How can a small helical protein grip a surface that is part oily and part polar? The target, a glyoxalase I family protein from Mycobacteriaceae, offers strands where leucine, valine, isoleucine and tryptophan lie beside glutamine and arginine. A binder must cover the nonpolar groups without leaving polar ones buried and unpaired. Every structure and outcome here comes from computation, and none was measured.

Target sequence: MSEFRAGAVRYLVTDLERSVDFYTGIGFLLVQQRGPVAILTNAALTLWLSGPGSSGSRPLPDGRSQRPGGSNRLVLEVSEIESRIAELERRGVPFRNTLEVGPGGKQVQVEDPDGNPIELFEPASGGGFHAASAGGQAPRSSRAVDTAISE

Starting binder, an 84-residue miniprotein: SSEEAERYGRLAGRLRARGISEEAIERALERFVAEYRAKAEQLPEEPSDSDISILAQMADAKIRLAEELGIPLRELLDMMAEVS

The two are predicted to dock like this:
């Protein structure tokens, strides 16, 4: 078993209930919430939302503040990305860019209510994060390779 | 507590209506309640970084409960919300 195991991504938010509503509105499940912290899942992805008053939002010991935003982002695989874009535009979700199309697929970036980035990615045919499980060969080797949990 | 016991009784009823056997419900809920309560008792009134790991373990208990019962996590979470 690796001593470093996948766990979660943490996003800082300024209004926990608003952010929970946003992420559940794009397919995350709220699994646990207590005080200024919520834990959500979307398939294998675990997202921690840290609101005001959580230790994850406090300044660092050297005085640097911890803020939402930046360029590092969650990437969510989607189908029919143009339809997803239209839906999110109707909801008033901010977009960072316009749809970009390349050999690997299509992508666009949106923001949560605090400006945390989320990339929507539609893989090209035969590609993507889950390509082996989506249509090609039996993907038996690409999932659940946790040394505590193996096939 | 009496409120907690009633809540889990209602959840058991929903699971029974879903077609899950009484034996599976009883076994899975007994383990879940014991684990979940033990973790919840460790939480202080104001959360910290160490508390998010306790919250994550409580979330894991819900995920495992859905797996043991053989139902989607979303369905379990909906049932839990309905009986709160």
């Amino acid at each position: 078993m690796s001593e470093f195991r996948a766990g979660a991504v943490r996003y800082l938010v300024t209004d926990l209930e608003r952010s929970v509503d946003f992420y559940t509105g794009i397919g995350f499940l709220l699994v646990q919430q207590r005080g200024p912290v919520a834990i959500l899942t979307n398939a294998a992805l675990t997202l921690w939302l840290s609101g005001p008053g959580s230790s994850g939002s406090r300044p660092l010991p050297d005085g640097r503040s911890q803020r939402p935003g930046g360029s590092n982002r969650l990437v969510l695989e989607v189908s029919e990305i143009e339809s997803r874009i239209a839906e999110l535009e109707r909801r008033g979700v901010p977009f960072r860019n316009t749809l970009e199309v390349g050999p690997g697929g299509k992508q666009v970036q949106v923001e949560d209510p605090d400006g945390n980035p989320i990339e929507l990615f539609e893989p090209a045919s035969g590609g993507g994060f889950h390509a082996a499980s989506a249509g090609g060969q039996a993907p038996r080797s690409s999932r659940a390779v946790d040394t505590a949990i193996s096939e | 507590s009496s409120e907690e016991a009633e809540r889990y009784g209602r959840l058991a009823g929903r699971l029974r209506a879903r077609g899950i056997s009484e034996e599976a419900i009883e076994r899975a809920l007994e383990r879940f309640v014991a684990e979940y309560r033990a973790k919840a008792e460790q939480l202080p009134e104001e959360p910290s970084d160490s508390d998010i790991s306790i919250l994550a373990q409580m979330a894991d208990a819900k995920i495992r409960l859905a797996e043991e019962l053989g139902i989607p996590l979303r369905e379990l979470l909906d049932m839990m919300a309905e009986v709160s």

Each round alters the template, the best design so far, which changes only when a variant beats it. Replaced residues belong to the binder, and the residues they touch belong to the target.

Leu73 rests against the target's Leu29. Does Leu73Phe tighten or loosen binding? It loosens it greatly, by prediction, and no reliable bound structure emerges. The ring may be too bulky here.

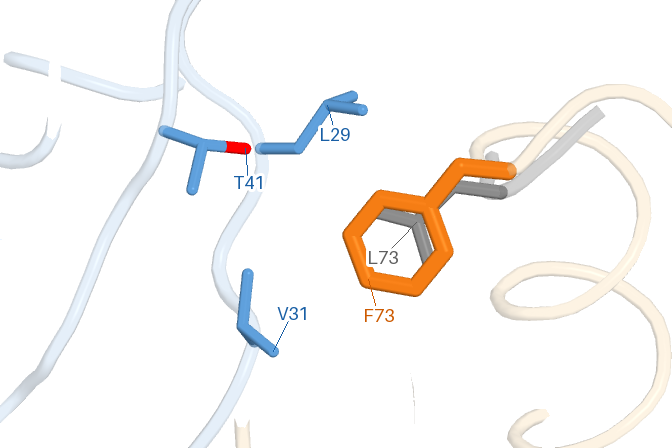
Leu73Phe near Leu29, Val31 and Thr41, with the old side chain gray, the new one orange and the target's residues blue. The close-ups each come from a single predicted structure, whose polar contacts are dashed; only those that persist from model to model count as bonds in the text.

Ser48 grazes Ser55, and Arg74 lies against Leu29. What does Ser48Asn + Arg74Trp do to the interaction? Nothing notable; the modelled interaction holds. Asn48 brushes Pro36 and Gly53, while Trp74 still meets Leu29, apparently doing what arginine's carbon chain did.

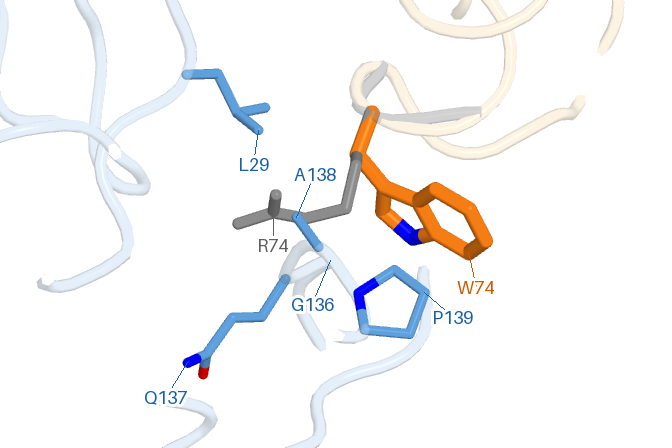
Arg74Trp near Leu29 and Gln137, with the old binder overlaid on the new pose.

Tyr36 packs against Gln32 and hydrogen-bonds to it. How does Tyr36Asp compare with the template? Its predicted affinity is a close match. Asp36 makes no lasting contact, so tyrosine's hydrogen bond seems dispensable.

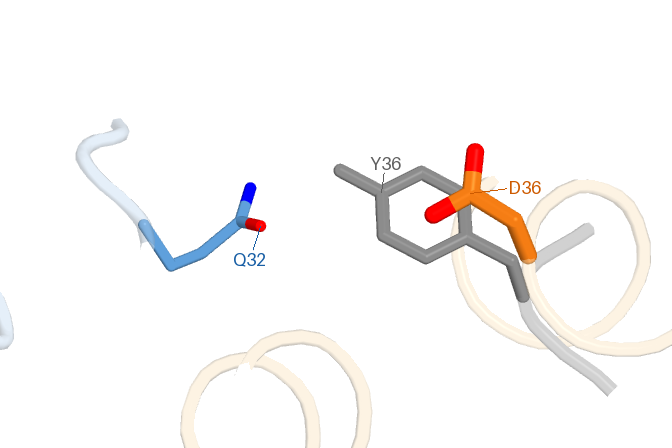
Tyr36Asp beside Gln32.

Ile52 touches Val37 and Trp48, and Leu55 spans Gln32, Arg34 and Val37. Is binding tighter or looser with Ile52Leu + Leu55Ile? Seemingly neither, in the model. Leu52 keeps both partners and Ile55 only Arg34. New contacts from the binder's Asp49 to Ser54 and the Ser55 backbone may compensate.

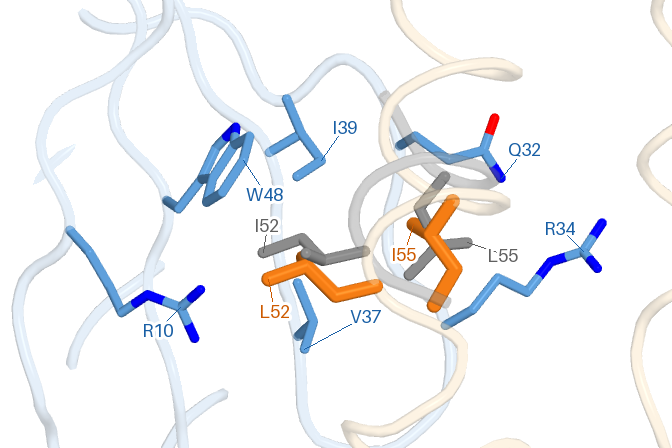
Ile52Leu + Leu55Ile among Gln32, Arg34, Val37 and Trp48.

What does Leu73Asn do, where leucine leans on Leu29? It loosens the predicted interaction. Asn73 hardly reaches Leu29, and a polar amide is probably poor cover for that hydrocarbon.

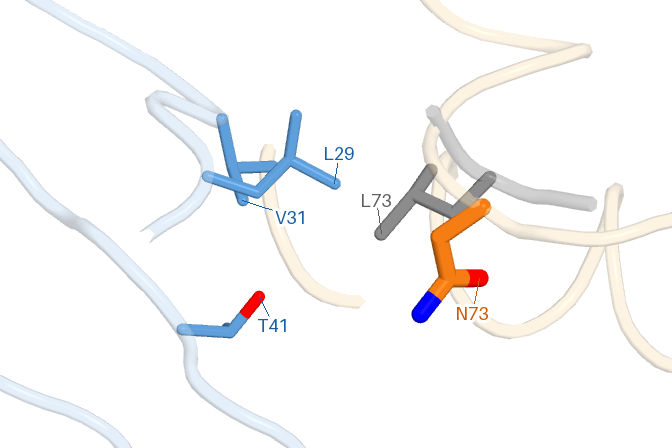
Leu73Asn near Leu29, Val31 and Thr41.

Leu43 lies along Arg34, and Met58 along Gln32. How does Leu43Phe + Met58Leu compare? It is computed to bind about as well as the template. Both residues keep their partners, though the binder shifts, suggesting some latitude in nonpolar shape at these positions.

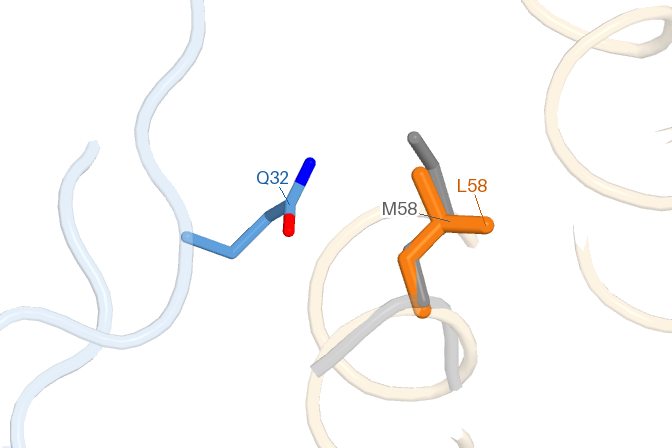
Met58Leu beside Gln32.

With Leu55Phe, replacing the leucine across Gln32, Arg34 and Val37, is binding tightened or loosened? Loosened, by the look of the prediction. Phe55 keeps Arg34 and Val37 but loses Gln32. Isoleucine lost that contact without evident cost, so the ring's bulk is the likelier trouble.

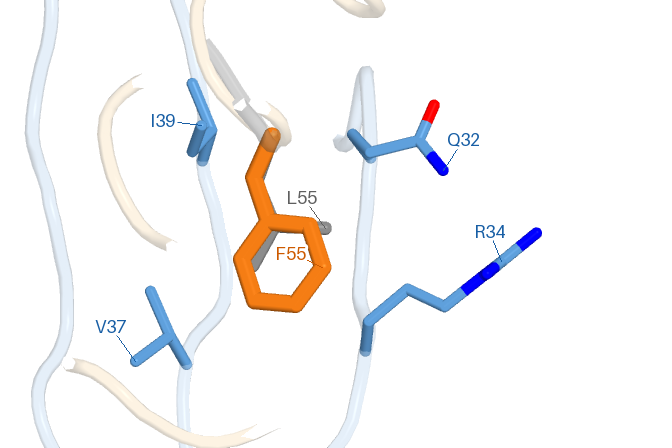
Leu55Phe among Gln32, Arg34, Val37 and Ile39.

Pro47 meets Pro36, and Ala59 sits against Val31 and Ile39. What comes of Pro47Ala + Ala59Glu? The predicted interaction loosens sharply, leaving no trustworthy pose. Burying a charge against nonpolar residues could be costly, though losing proline's rigidity may also matter.

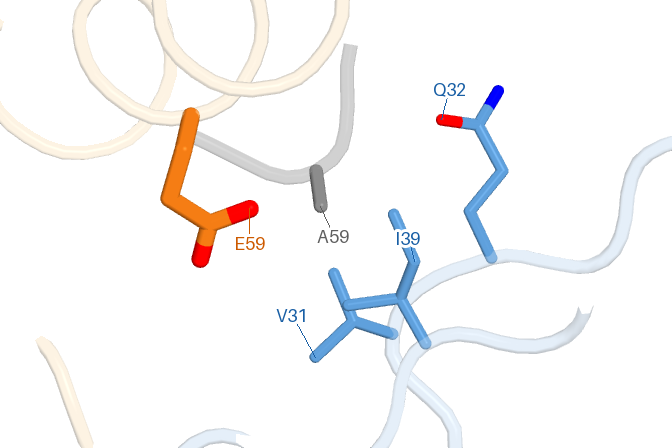
Ala59Glu near Val31, Gln32 and Ile39.

Ala59 faces Val31 and Ile39, while Leu77 covers Leu29 and Val31. How does Ala59Val + Leu77Phe compare with the template? It falls far short in predicted affinity, and its placement is uncertain. Both replacements add bulk around Val31, so either could crowd the interface.

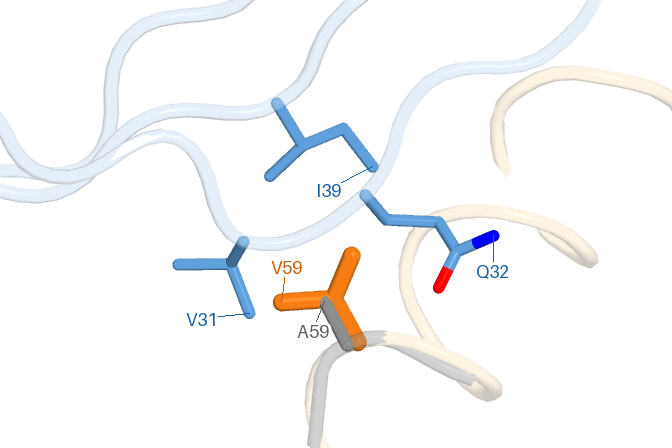
Ala59Val near Val31, Gln32 and Ile39, with the variant overlaid on the earlier design's pose.

Does Ile52Leu + Leu55Phe tighten or loosen binding, given that Ile52 touches Val37 and Trp48, and Leu55 touches Gln32, Arg34 and Val37? The model points to loosening. Leu52 keeps its partners, and Phe55 again misses Gln32. Since Leu55Phe alone also fell short, the ring is the probable cause.

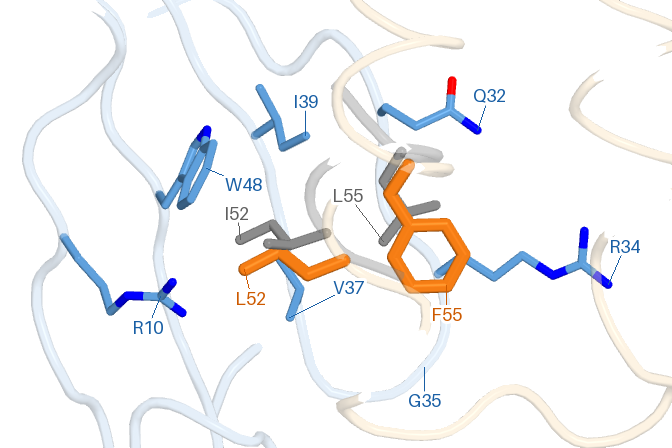
Ile52Leu + Leu55Phe among Gln32, Arg34, Val37 and Trp48.

Leu73 and Arg74 both contact Leu29. What does Leu73Ile + Arg74Trp do? It weakens the computed interaction. The binder shifts, and Trp74 touches Leu29 and Gln137, but Ile73 only skims Leu29. Tryptophan was tolerated earlier, which casts suspicion on isoleucine's branching close to the backbone.

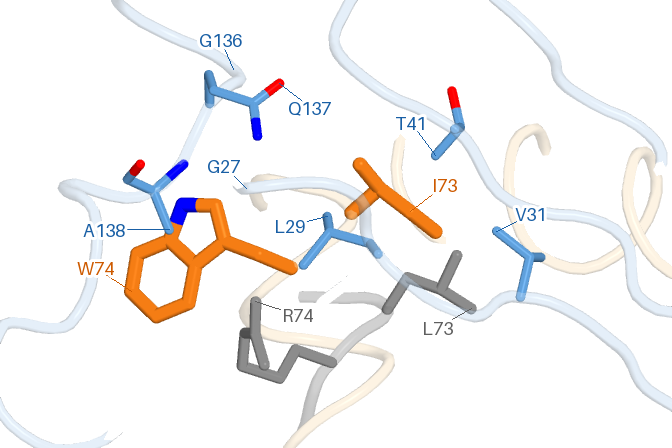
Leu73Ile + Arg74Trp near Leu29, Val31 and Gln137.

Tyr36 packs and hydrogen-bonds with Gln32, while Ser50 has no consistent partner. How does Tyr36Phe + Ser50Asp compare? It outperforms the template in predicted affinity and takes its place. Phe36 brushes Gln32, and Asp50 lightly touches Arg58. The binder's Pro44 gains a backbone hydrogen bond to Arg34, while its Asp49 loses a hydrogen bond to Ser55. An extra negative charge near arginine may help, but neither replacement was tested alone.

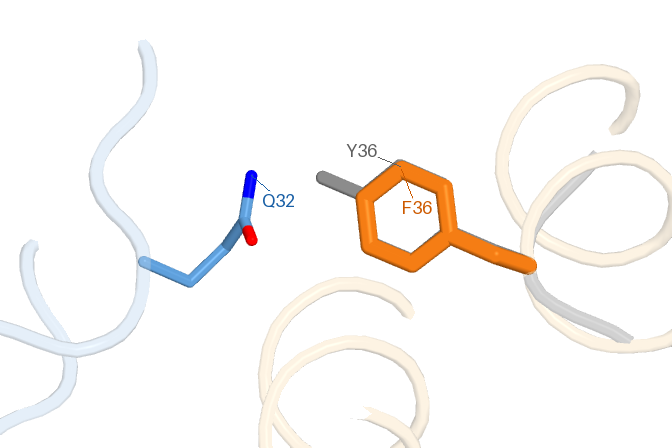
Tyr36Phe beside Gln32, with the old binder overlaid on the new pose.

Given Pro44's backbone hydrogen bond to Arg34, does Pro44Leu tighten or loosen binding? Neither, as far as the prediction shows. Leu44 only grazes Arg34, but the binder's Asp50 now hydrogen-bonds to Ser55, perhaps offsetting the loss.

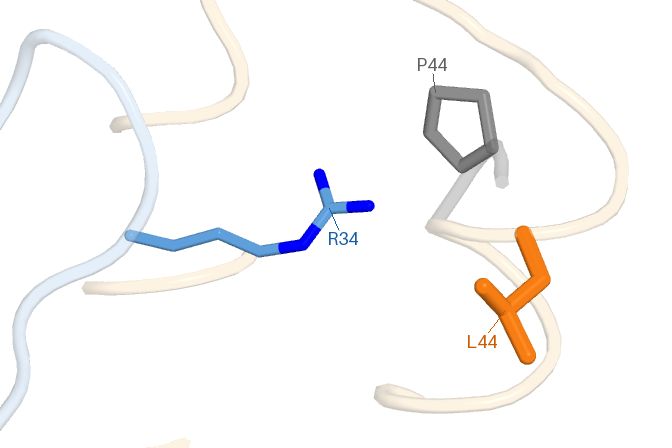
Pro44Leu beside Arg34.

Ala56 touches Trp48, while Lys62 lies on Val31 and hydrogen-bonds to its backbone and to Gln32. What does Ala56Ile + Lys62Ile do? It greatly loosens the modelled interaction. The isoleucines still touch Trp48 and Val31, respectively, but lysine's hydrogen bonds vanish, as does that of the binder's Pro44. Unpaired polar groups, crowding at position 56, or both may be responsible.

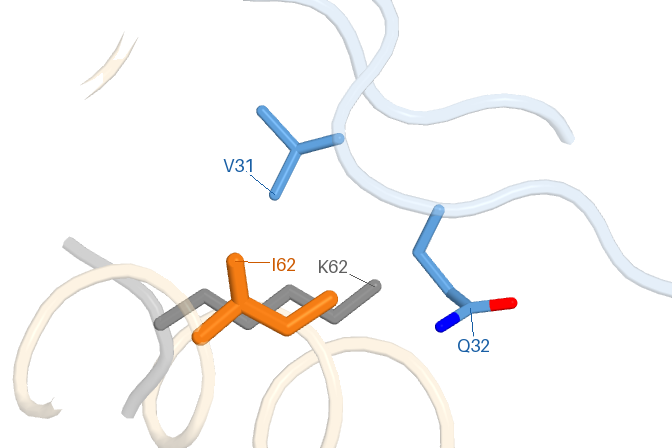
Lys62Ile beside Val31 and Gln32.

In this template, Asp49 touches Ser54 and Ser55 and forms a salt bridge with Arg58, while Leu73 rests on Leu29. How does Asp49Glu + Leu73Phe compare? Its predicted affinity is far lower. Glu49 pairs with Arg10 instead, and Phe73 moves onto Val31, which the binder's Leu77 no longer touches. The earlier result for Leu73Phe alone suggests that the ring could account for the drop.

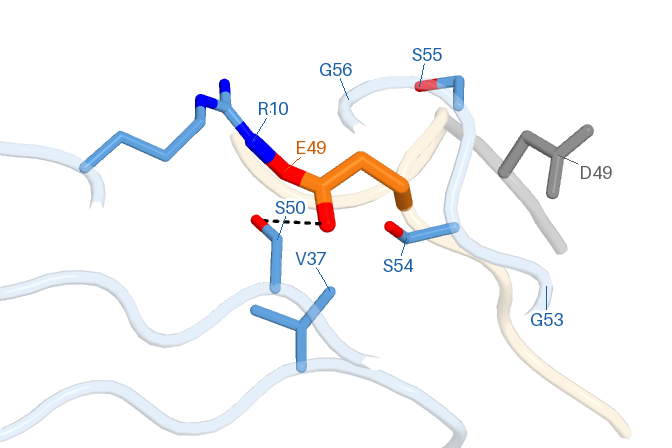
Asp49Glu near Arg10, Ser54 and Ser55.

Asp51 forms a salt bridge with Arg34, and Lys62 hydrogen-bonds to the Val31 backbone and Gln32. Is binding tighter or looser with Asp51Tyr + Lys62Arg? Looser, according to the model. Arg62 preserves lysine's contacts, while Tyr51 packs against Arg34 and Val37 and hydrogen-bonds to the Arg34 backbone. The lost charge pair may outweigh these gains, although arginine's larger tip could also contribute.

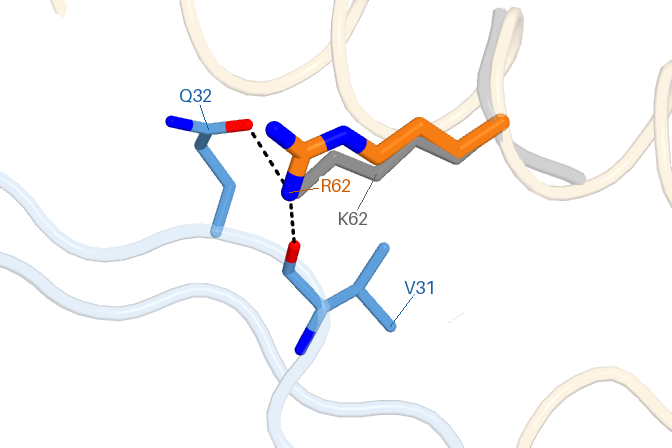
Lys62Arg beside Val31 and Gln32.

Leu55 now touches Gln32 and Arg34. What does Leu55Tyr do to the interaction? It is predicted to loosen it. Tyr55 meets Arg34 and Val37, the binder shifts, and its Pro44 loses the hydrogen bond to Arg34. Like phenylalanine, tyrosine seems too bulky here.

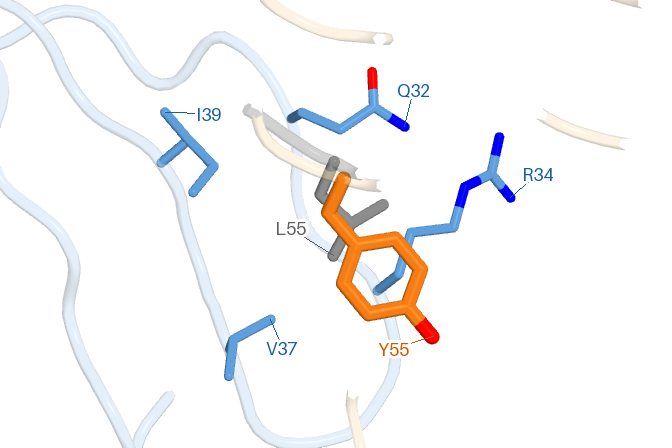
Leu55Tyr among Gln32, Arg34, Val37 and Ile39.

Ile52 now touches Val37, Ile39 and Trp48. How does Ile52Val compare? It beats the template in computed affinity and succeeds it. Val52 keeps only Trp48, and the binder's Asp50 gains a hydrogen bond to Ser55. A smaller side chain may let the neighbouring loop settle, but the contacts do not fully explain the gain.

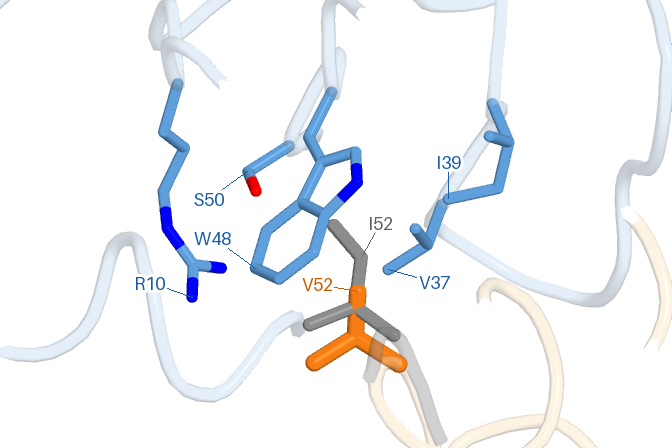
Ile52Val near Val37, Ile39 and Trp48.

The best design overall carries Tyr36Phe + Ser50Asp + Ile52Val. It is predicted to bind far better than the starting design, with a confidently modelled interface.

Its sequence: SSEEAERYGRLAGRLRARGISEEAIERALERFVAEFRAKAEQLPEEPSDDDVSILAQMADAKIRLAEELGIPLRELLDMMAEVS

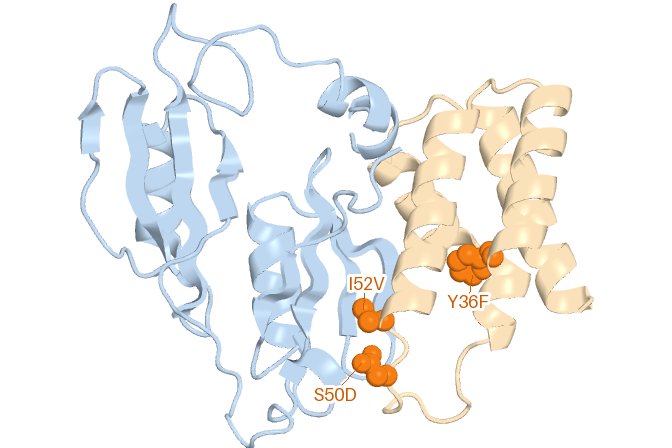
The final complex, with the target pale blue, the binder pale orange and the side chains that differ from the start as orange spheres.

What, then, does this target want? The predictions favor closely fitted aliphatic side chains on the binder: Leu73 and Leu77 over the target's Leu29 and Val31, Leu55 across Gln32, Arg34 and Val37, and Val52 against Trp48. They also favor keeping Ala56 against Trp48 and Ala59 against Val31 and Ile39, although these alanines and Leu77 were changed only in pairs.

For polar contacts, the favored design uses Lys62 to hydrogen-bond with the target's Val31 backbone and Gln32, Asp50 with Ser55, and the Pro44 backbone with Arg34. Keeping Asp51 also looks prudent, though its salt bridge is not a steady feature of the final model. Binder positions 36, 43, 44, 48, 58 and 74 appear more forgiving. The predictions argue against aromatic rings at 55 or 73, departures from leucine at 73 more generally and, less certainly, added bulk at 56, 59 or 77, a charge at 59, or a purely nonpolar side chain at 62.